# Fitting a nanobody to a Giardia fibroblast growth factor family protein

The surface this nanobody covers is a mix of strands and loops, with greasy patches set among charged side chains. It belongs to a fibroblast growth factor family protein from Giardia.

Target sequence: MIELANRALIRLRSCNTGKYLRIMRTGEVNATGGKGPDAVFIVHRIDANHIKLNSAESTKYWLRVDPNGEIHTDGNSGQASRFVVKHDSRFNISLSPVECLDWHLGATRTGVVPPCTNVTSGRDGRFIVERVESWPTNY

Starting nanobody: QVQLVESGGGLVQPRGSLRLSCAASGFTFYILQMSWYRQAPGKEREMVSTISLFGANINYSDSVKGRFTISRDNAKNTVYLHMNSLKPEDTAVYYCNAKYDKRSPWGQGTQVTVSS

Structure prediction before any mutation:
């Protein structure tokens, strides 16, 4: 999908909060973000259905799911940083760690990112993909 | 294919100021991190400052904090280093570097000389 093409810059808006998934400078992950820089991810496409998500502003941070379903941002090696993408529609997706397809990346109504074991395939486990195609030029 | 061209160096008196520029070209994708490094005669190249794609993450080496300011113009793929309160120990060749997937090759650099 062009929205999740390799090296695409995207934001993921939680269907549960209406706000954006982000990795803060500290490495904290939440779904209370606006359209700021810490909500921008670089898509790293592994194959047709598998991606990794790297913070565009803090490139040392990658979304990773540990064996207990908990979200971390350290490192990008191995299967723990890979997600299977499932489309509900062109822009509405769910993301499951490749090692457990019943788990989902998600957000509570308050914007907490819970362990992937605690997320359904409903609203709490769905995101709207928004491609970032222009940005302010001067910093 | 990727090229970096540093400019703006020169001879300046202590406590003087300079503005360095680095124009980057030849990329097929956006540049993530842009950086300034410097190398004094007989010393290893050292990091001076870095700036992220959207400027939310800026770092300075301790030796330049409060005196140097990094900025970037993403429309021109150009990074700047505004150097104030220059000291003789800032004398070096200054190099920029850019990262889009991998780090770019080094350019020729621009000489900054602060007279004693």
């Amino acid at each position: 999908m062009i929205e999740l093409a390799n090296r695409a810059l995207i934001r993921l808006r939680s269907c549960n909060t209406g706000k954006y998934l982000r990795i803060m400078r500290t490495g904290e992950v939440n779904a209370t973000g606006g359209k700021g820089p810490d909500a921008v991810f670089i898509v790293h496409r592994i194959d047709a259905n598998h991606i990794k998500l790297n913070s565009a502003e803090s490139t040392k941070y990658w979304l990773r799911v540990d064996p207990n379903g908990e979200i971390h941002t350290d490192g990008n090696s191995g299967q723990a940083s890979r997600f299977v993408v499932k489309h509900d529609s062109r822009f509405n997706i769910s993301l499951s760690p490749v090692e457990c397809l019943d788990w989902h990346l998600g957000a509570t109504r308050t914007g907490v990112v819970p362990p992937c074991t605690n997320v359904t395939s409903g609203r709490d486990g769905r995101f709207i993909v928004e491609r970032v195609e222009s940005w302010p030029t001067n910093y | 294919q990727v090229q970096l061209v540093e400019s703006g160096g020169g001879l300046v008196q202590p406590r003087g100021s300079l503005r360095l520029s680095c124009a980057a070209s030849g990329f097929t994708f956006y540049i993530l991190q842009m950086s300034w490094y410097r190398q004094a005669p007989g010393k290893e190249r050292e990091m001076v400052s870095t700036i992220s794609l959207f400027g939310a993450n800026i770092n300075y080496s301790d030796s330049v904090k409060g005196r140097f300011t990094i900025s970037r113009d993403n429309a021109k793929n150009t990074v700047y280093l505004h150097m104030n309160s220059l000291k003789p120990e800032d004398t070096a060749v200054y190099y920029c570097n850019a990262k889009y997937d991998k780090r770019s090759p080094w350019g020729q650099g621009t000489q900054v000389t602060v007279s004693s």

The nanobody's CDR1 loop lies against target strand residues R7, L9 and I42, and CDR3 also reaches R7. CDR2 meets target R25, P37, V40, E57, S58 and W135, while the framework touches T137 and Y139. Numbering is sequential along each chain, with no antibody scheme.

All structures here are modeled, so every effect on binding is a prediction rather than a measurement. Each mutant alters the nanobody and is compared with the reference, the best design so far.

## 1. S52G

Q: Would dropping S52G from the panel mean missing a better predicted binder?

A: Yes, predicted binding improves, and this becomes the reference. Serine in CDR2 hydrogen-bonds to target E57, whereas glycine hardly reaches it. Nanobody N57 now rests against E57, with rearranged hydrogen bonds. Removing the side chain may let the loop settle more comfortably.

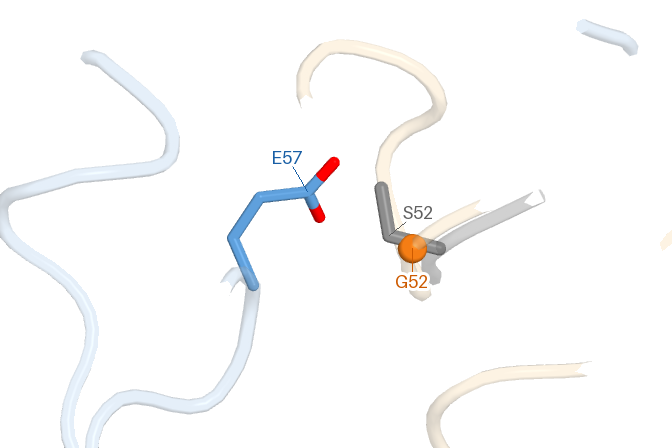
S52G beside target E57, with the old side chain gray, the new residue orange and target residues blue. Each close-up shows one of several predicted models, with close polar atoms joined by dashes; the discussion ignores those that don't recur across predictions.

## 2. F29D

Q: Is F29D predicted to bind the target worse?

A: No, better, and the change is kept. Phenylalanine in CDR1 leans on target R7, while aspartate forms a salt bridge with it. Pairing opposite charges probably suits this arginine better.

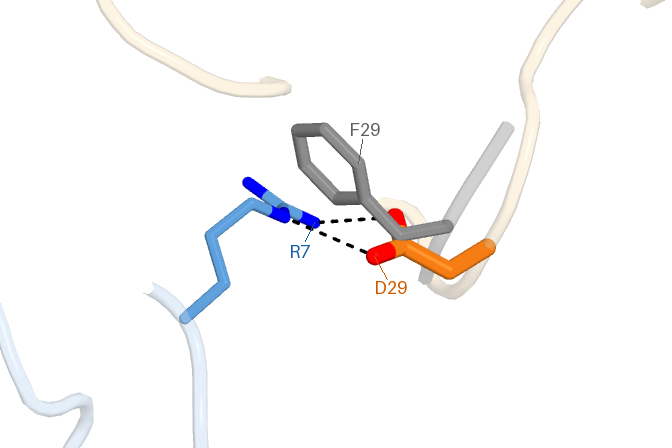
F29D beside target R7.

## 3. G55Y and K99T

Q: Does combining G55Y and K99T help or harm predicted binding?

A: It harms it greatly, leaving no reliable model of the complex. In the reference, CDR2's G55 hydrogen-bonds through its backbone to target E57, and CDR3's K99 rests on target T59. Tyrosine could crowd the loop, but either change might be responsible.

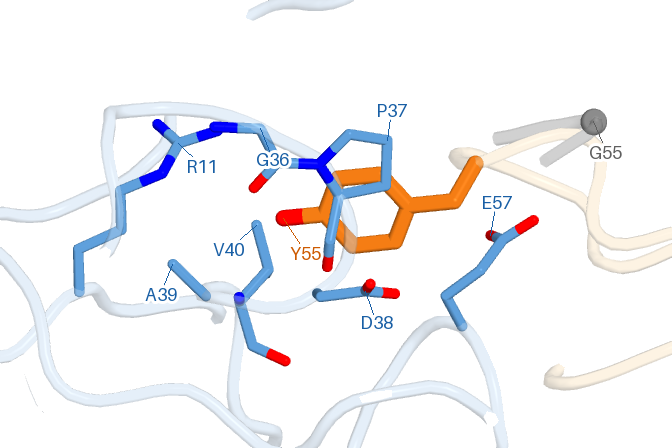
G55Y overlaid on the reference pose, near target P37, V40 and E57.

## 4. G52L

Q: Would skipping G52L cost us a better predicted binder?

A: No, predicted binding falls sharply, and no convincing pose emerges. The reference glycine only grazes target E57. With glycine ahead of both serine and leucine, space here looks tight.

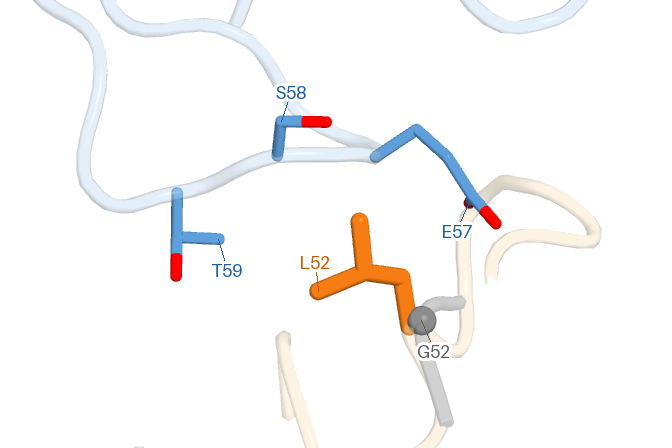
G52L overlaid on the reference pose, near target E57, S58 and T59.

## 5. A56S

Q: Should we expect A56S to bind worse?

A: Yes, predicted binding declines, so alanine stays. This CDR2 alanine nestles against target P37 and E57, its backbone hydrogen-bonding to R25 and E57. Serine bonds to E57's backbone but loses R25 and P37, and nanobody L53 and F54 lose their backbone bonds to E57. The hydroxyl seems to unsettle the loop.

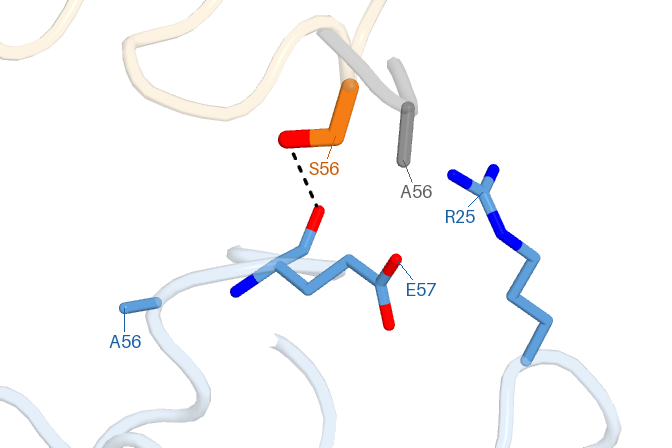
A56S near target R25, A56 and E57, with the old binder overlaid on the new pose.

## 6. Y100F and D101S

Q: Plainly, do Y100F and D101S together help or harm in the model?

A: They harm predicted binding severely, and the placement becomes uncertain. In the reference CDR3, Y100 lies against target R7 and bonds to it through the backbone, while D101 only brushes it. A hydroxyl and a negative charge disappear together, so their effects can't be separated.

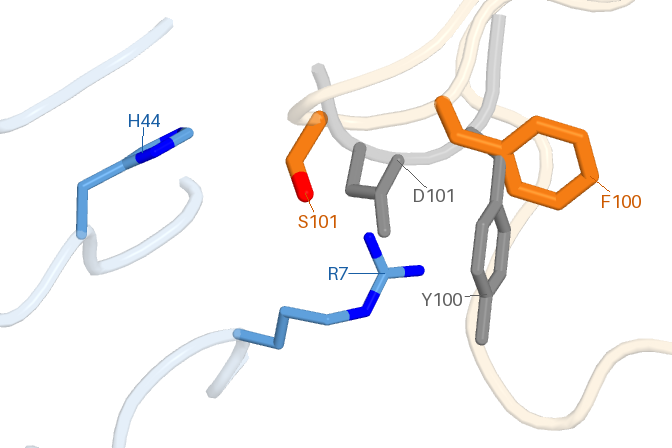
Y100F and D101S overlaid on the reference pose, near target R7 and H44.

## 7. N57K

Q: If we leave out N57K, do we miss a predicted gain?

A: No, it is predicted to bind far worse, with no dependable pose. The CDR2 asparagine sits against target R25 and E57, hydrogen-bonding to S58 and, through its backbone, to E57. Lysine might seem a natural partner for glutamate, but it is longer and may bring positive charge too close to R25.

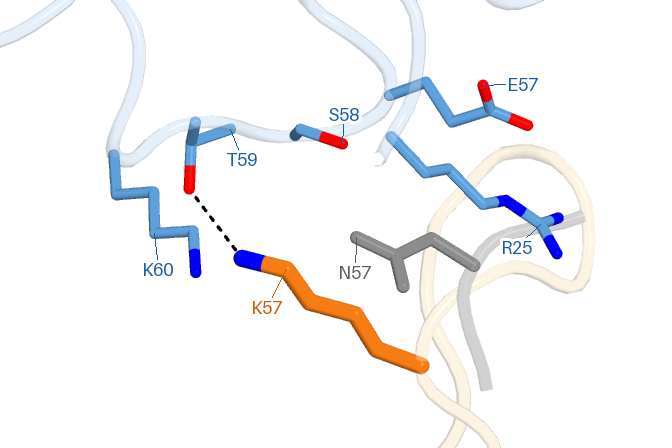
N57K near target R25, E57, S58, T59 and K60.

## 8. Y30S

Q: Does the model have Y30S binding worse?

A: Yes, much worse, and it can't place the nanobody with confidence. The CDR1 tyrosine covers target R7, L9 and W135 and hydrogen-bonds with R7. Serine is presumably too small to span that patch.

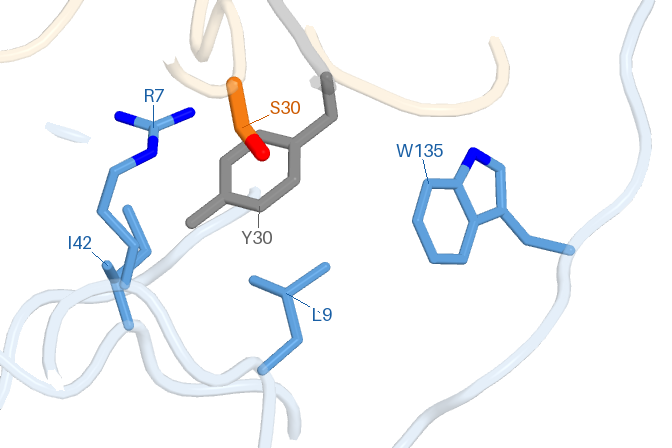
Y30S overlaid on the reference pose, near target R7, L9, I42 and W135.

## 9. K99L and D101H

Q: Are K99L and D101H a help or a harm to predicted binding?

A: A help, and both enter the reference. In CDR3, leucine keeps lysine's contact with target T59. Histidine lies against target R7 and hydrogen-bonds to it, where aspartate was only just in reach. Framework R72 also shifts from target Y139 to T137. The closer R7 contact may matter, but neither change can claim the gain alone.

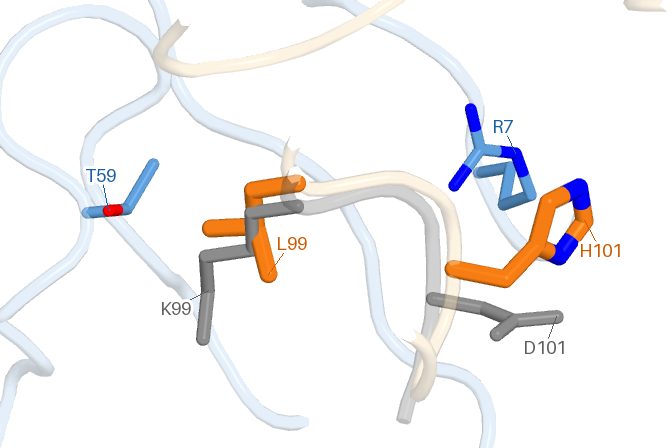
K99L and D101H beside target T59 and R7.

## 10. L32G and G55S

Q: Would setting aside L32G with G55S lose a better predicted binder?

A: No, predicted binding drops steeply, without a trustworthy pose. The reference's CDR1 L32 touches target I42 and T59, and its G55 backbone bonds to target E57. Losing leucine could leave a gap, while serine could restrict the CDR2 backbone. Either or both may be at fault.

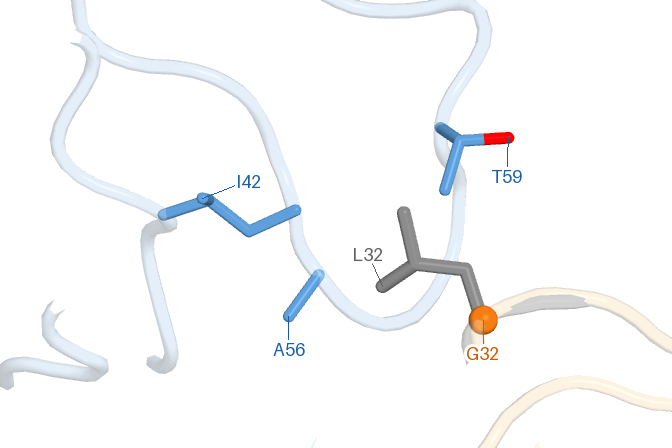
L32G overlaid on the reference pose, near target I42, A56 and T59.

## 11. G55Y and N57R

Q: Is G55Y with N57R expected to bind worse?

A: Yes, far worse in the model, which finds no settled arrangement. Both original CDR2 residues hydrogen-bond to target E57, and the asparagine also contacts R25 and S58. Arginine may share lysine's apparent problem of length and charge, though the tyrosine clouds that reading.

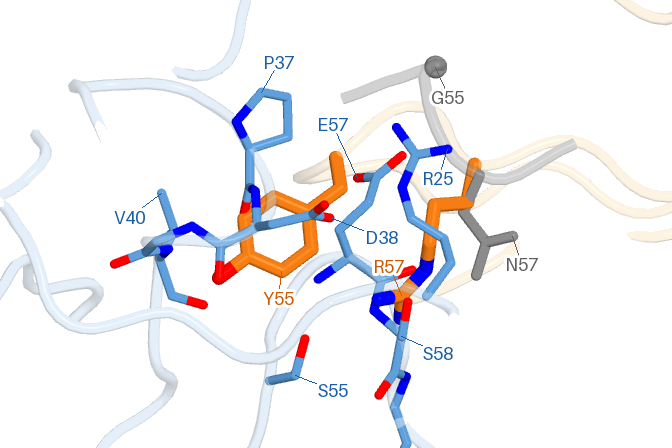
G55Y and N57R overlaid on the reference pose, near target R25, P37, E57 and S58.

## 12. Y30L

Q: In plain terms, does Y30L help or harm predicted binding?

A: It harms it, so tyrosine stays. Leucine keeps the contacts with target L9 and W135 and its own backbone bond to R7. However, it neither lies against R7 nor bonds to that residue's backbone as tyrosine does. Greasy bulk apparently does part of the job, which fits the steeper predicted loss with serine.

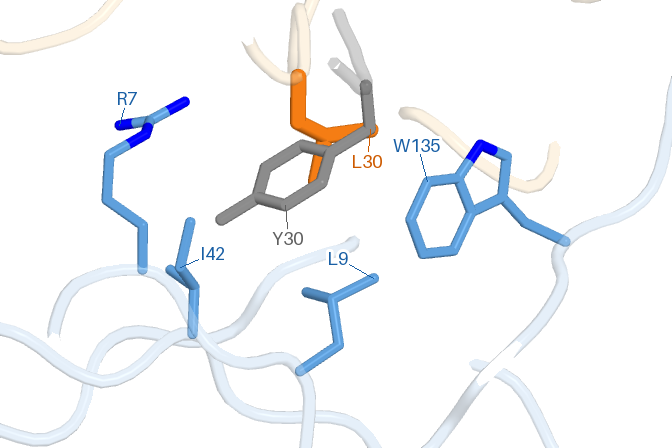
Y30L near target R7, L9, I42 and W135.

## 13. Q33D

Q: Would passing over Q33D mean missing a predicted improvement?

A: Yes, modeled binding improves, making this the reference. The CDR1 glutamine has no lasting contact with the target, while aspartate sits against target T59 and hydrogen-bonds to it. The shorter side chain seems well placed to accept a bond from threonine.

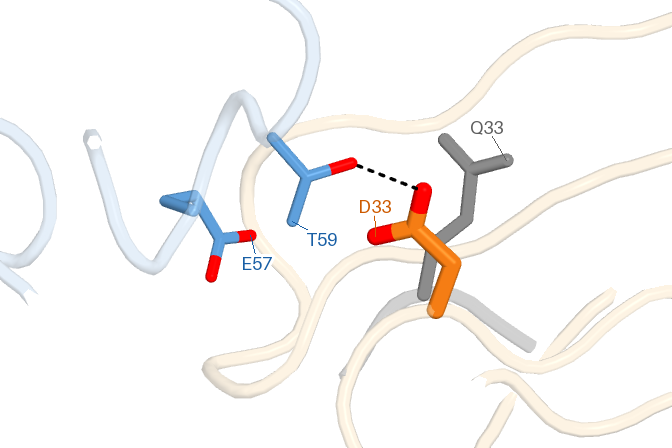
Q33D near target E57 and T59.

## 14. A56Y

Q: Will A56Y bind worse, according to the prediction?

A: Yes, worse, and alanine is retained. Tyrosine keeps the contacts with target P37 and E57, but leans on R25 in place of alanine's backbone hydrogen bond. Nanobody N57 also loses its bond to target S58. As with serine, the replacement appears to disturb CDR2's hydrogen bonds.

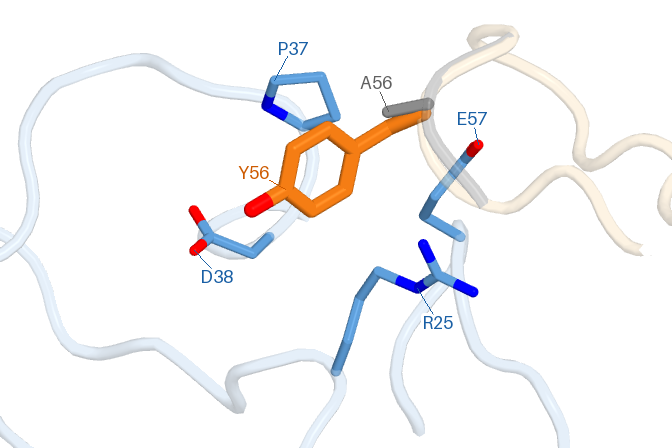
A56Y near target R25, P37, D38 and E57.

## 15. F54Y

Q: Does F54Y help or harm binding in the model?

A: It does great harm to predicted binding, and no credible pose remains. The CDR2 phenylalanine sits among target P37, V40, E57 and W135, with its backbone bonded to E57. Tyrosine adds only a hydroxyl, which may lack room or a polar partner in this largely greasy spot.

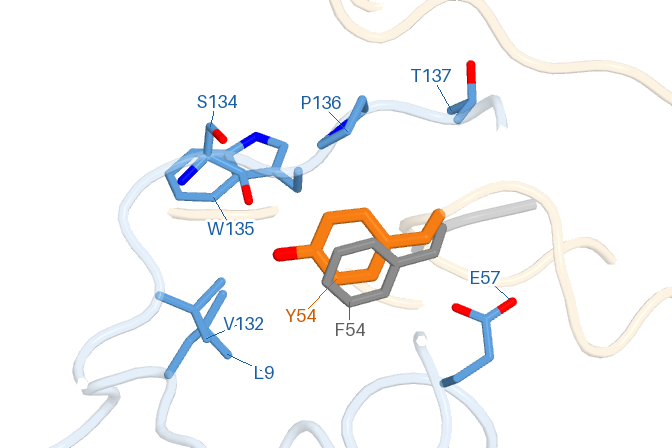
F54Y overlaid on the reference pose, near target L9, E57, V132 and W135.

## What this target wants

The best design is mutant 13, carrying F29D, Q33D, S52G, K99L and D101H. Its predicted binding is far better than the starting nanobody's, and its interface is modeled with confidence.

Final nanobody: QVQLVESGGGLVQPRGSLRLSCAASGFTDYILDMSWYRQAPGKEREMVSTIGLFGANINYSDSVKGRFTISRDNAKNTVYLHMNSLKPEDTAVYYCNALYHKRSPWGQGTQVTVSS

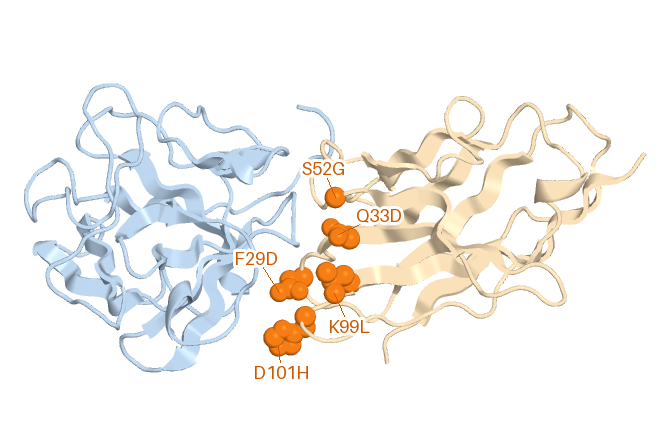
The final complex, with the target pale blue, the nanobody pale orange and changed side chains as orange spheres.

In CDR1, the predictions favor aspartate at 29 for a salt bridge with target R7, and aspartate at 33 for a hydrogen bond with target T59. Nanobody position 30 does best with tyrosine spanning target R7, L9 and W135. In CDR3, L99 and H101 are favored as a pair, resting on target T59 and R7.

In CDR2, the predictions favor a compact loop that hydrogen-bonds to target E57, largely through its backbone. That means glycine at 52, alanine at 56 and neutral asparagine at 57, with phenylalanine at 54 against target P37, V40 and W135. Nanobody L32, G55 and Y100 are sensible to keep, although none is tested alone.

The predictions argue against smaller side chains at nanobody position 30, bulk at 52, an added hydroxyl at 54, anything larger than alanine at 56, and long, positively charged side chains at 57.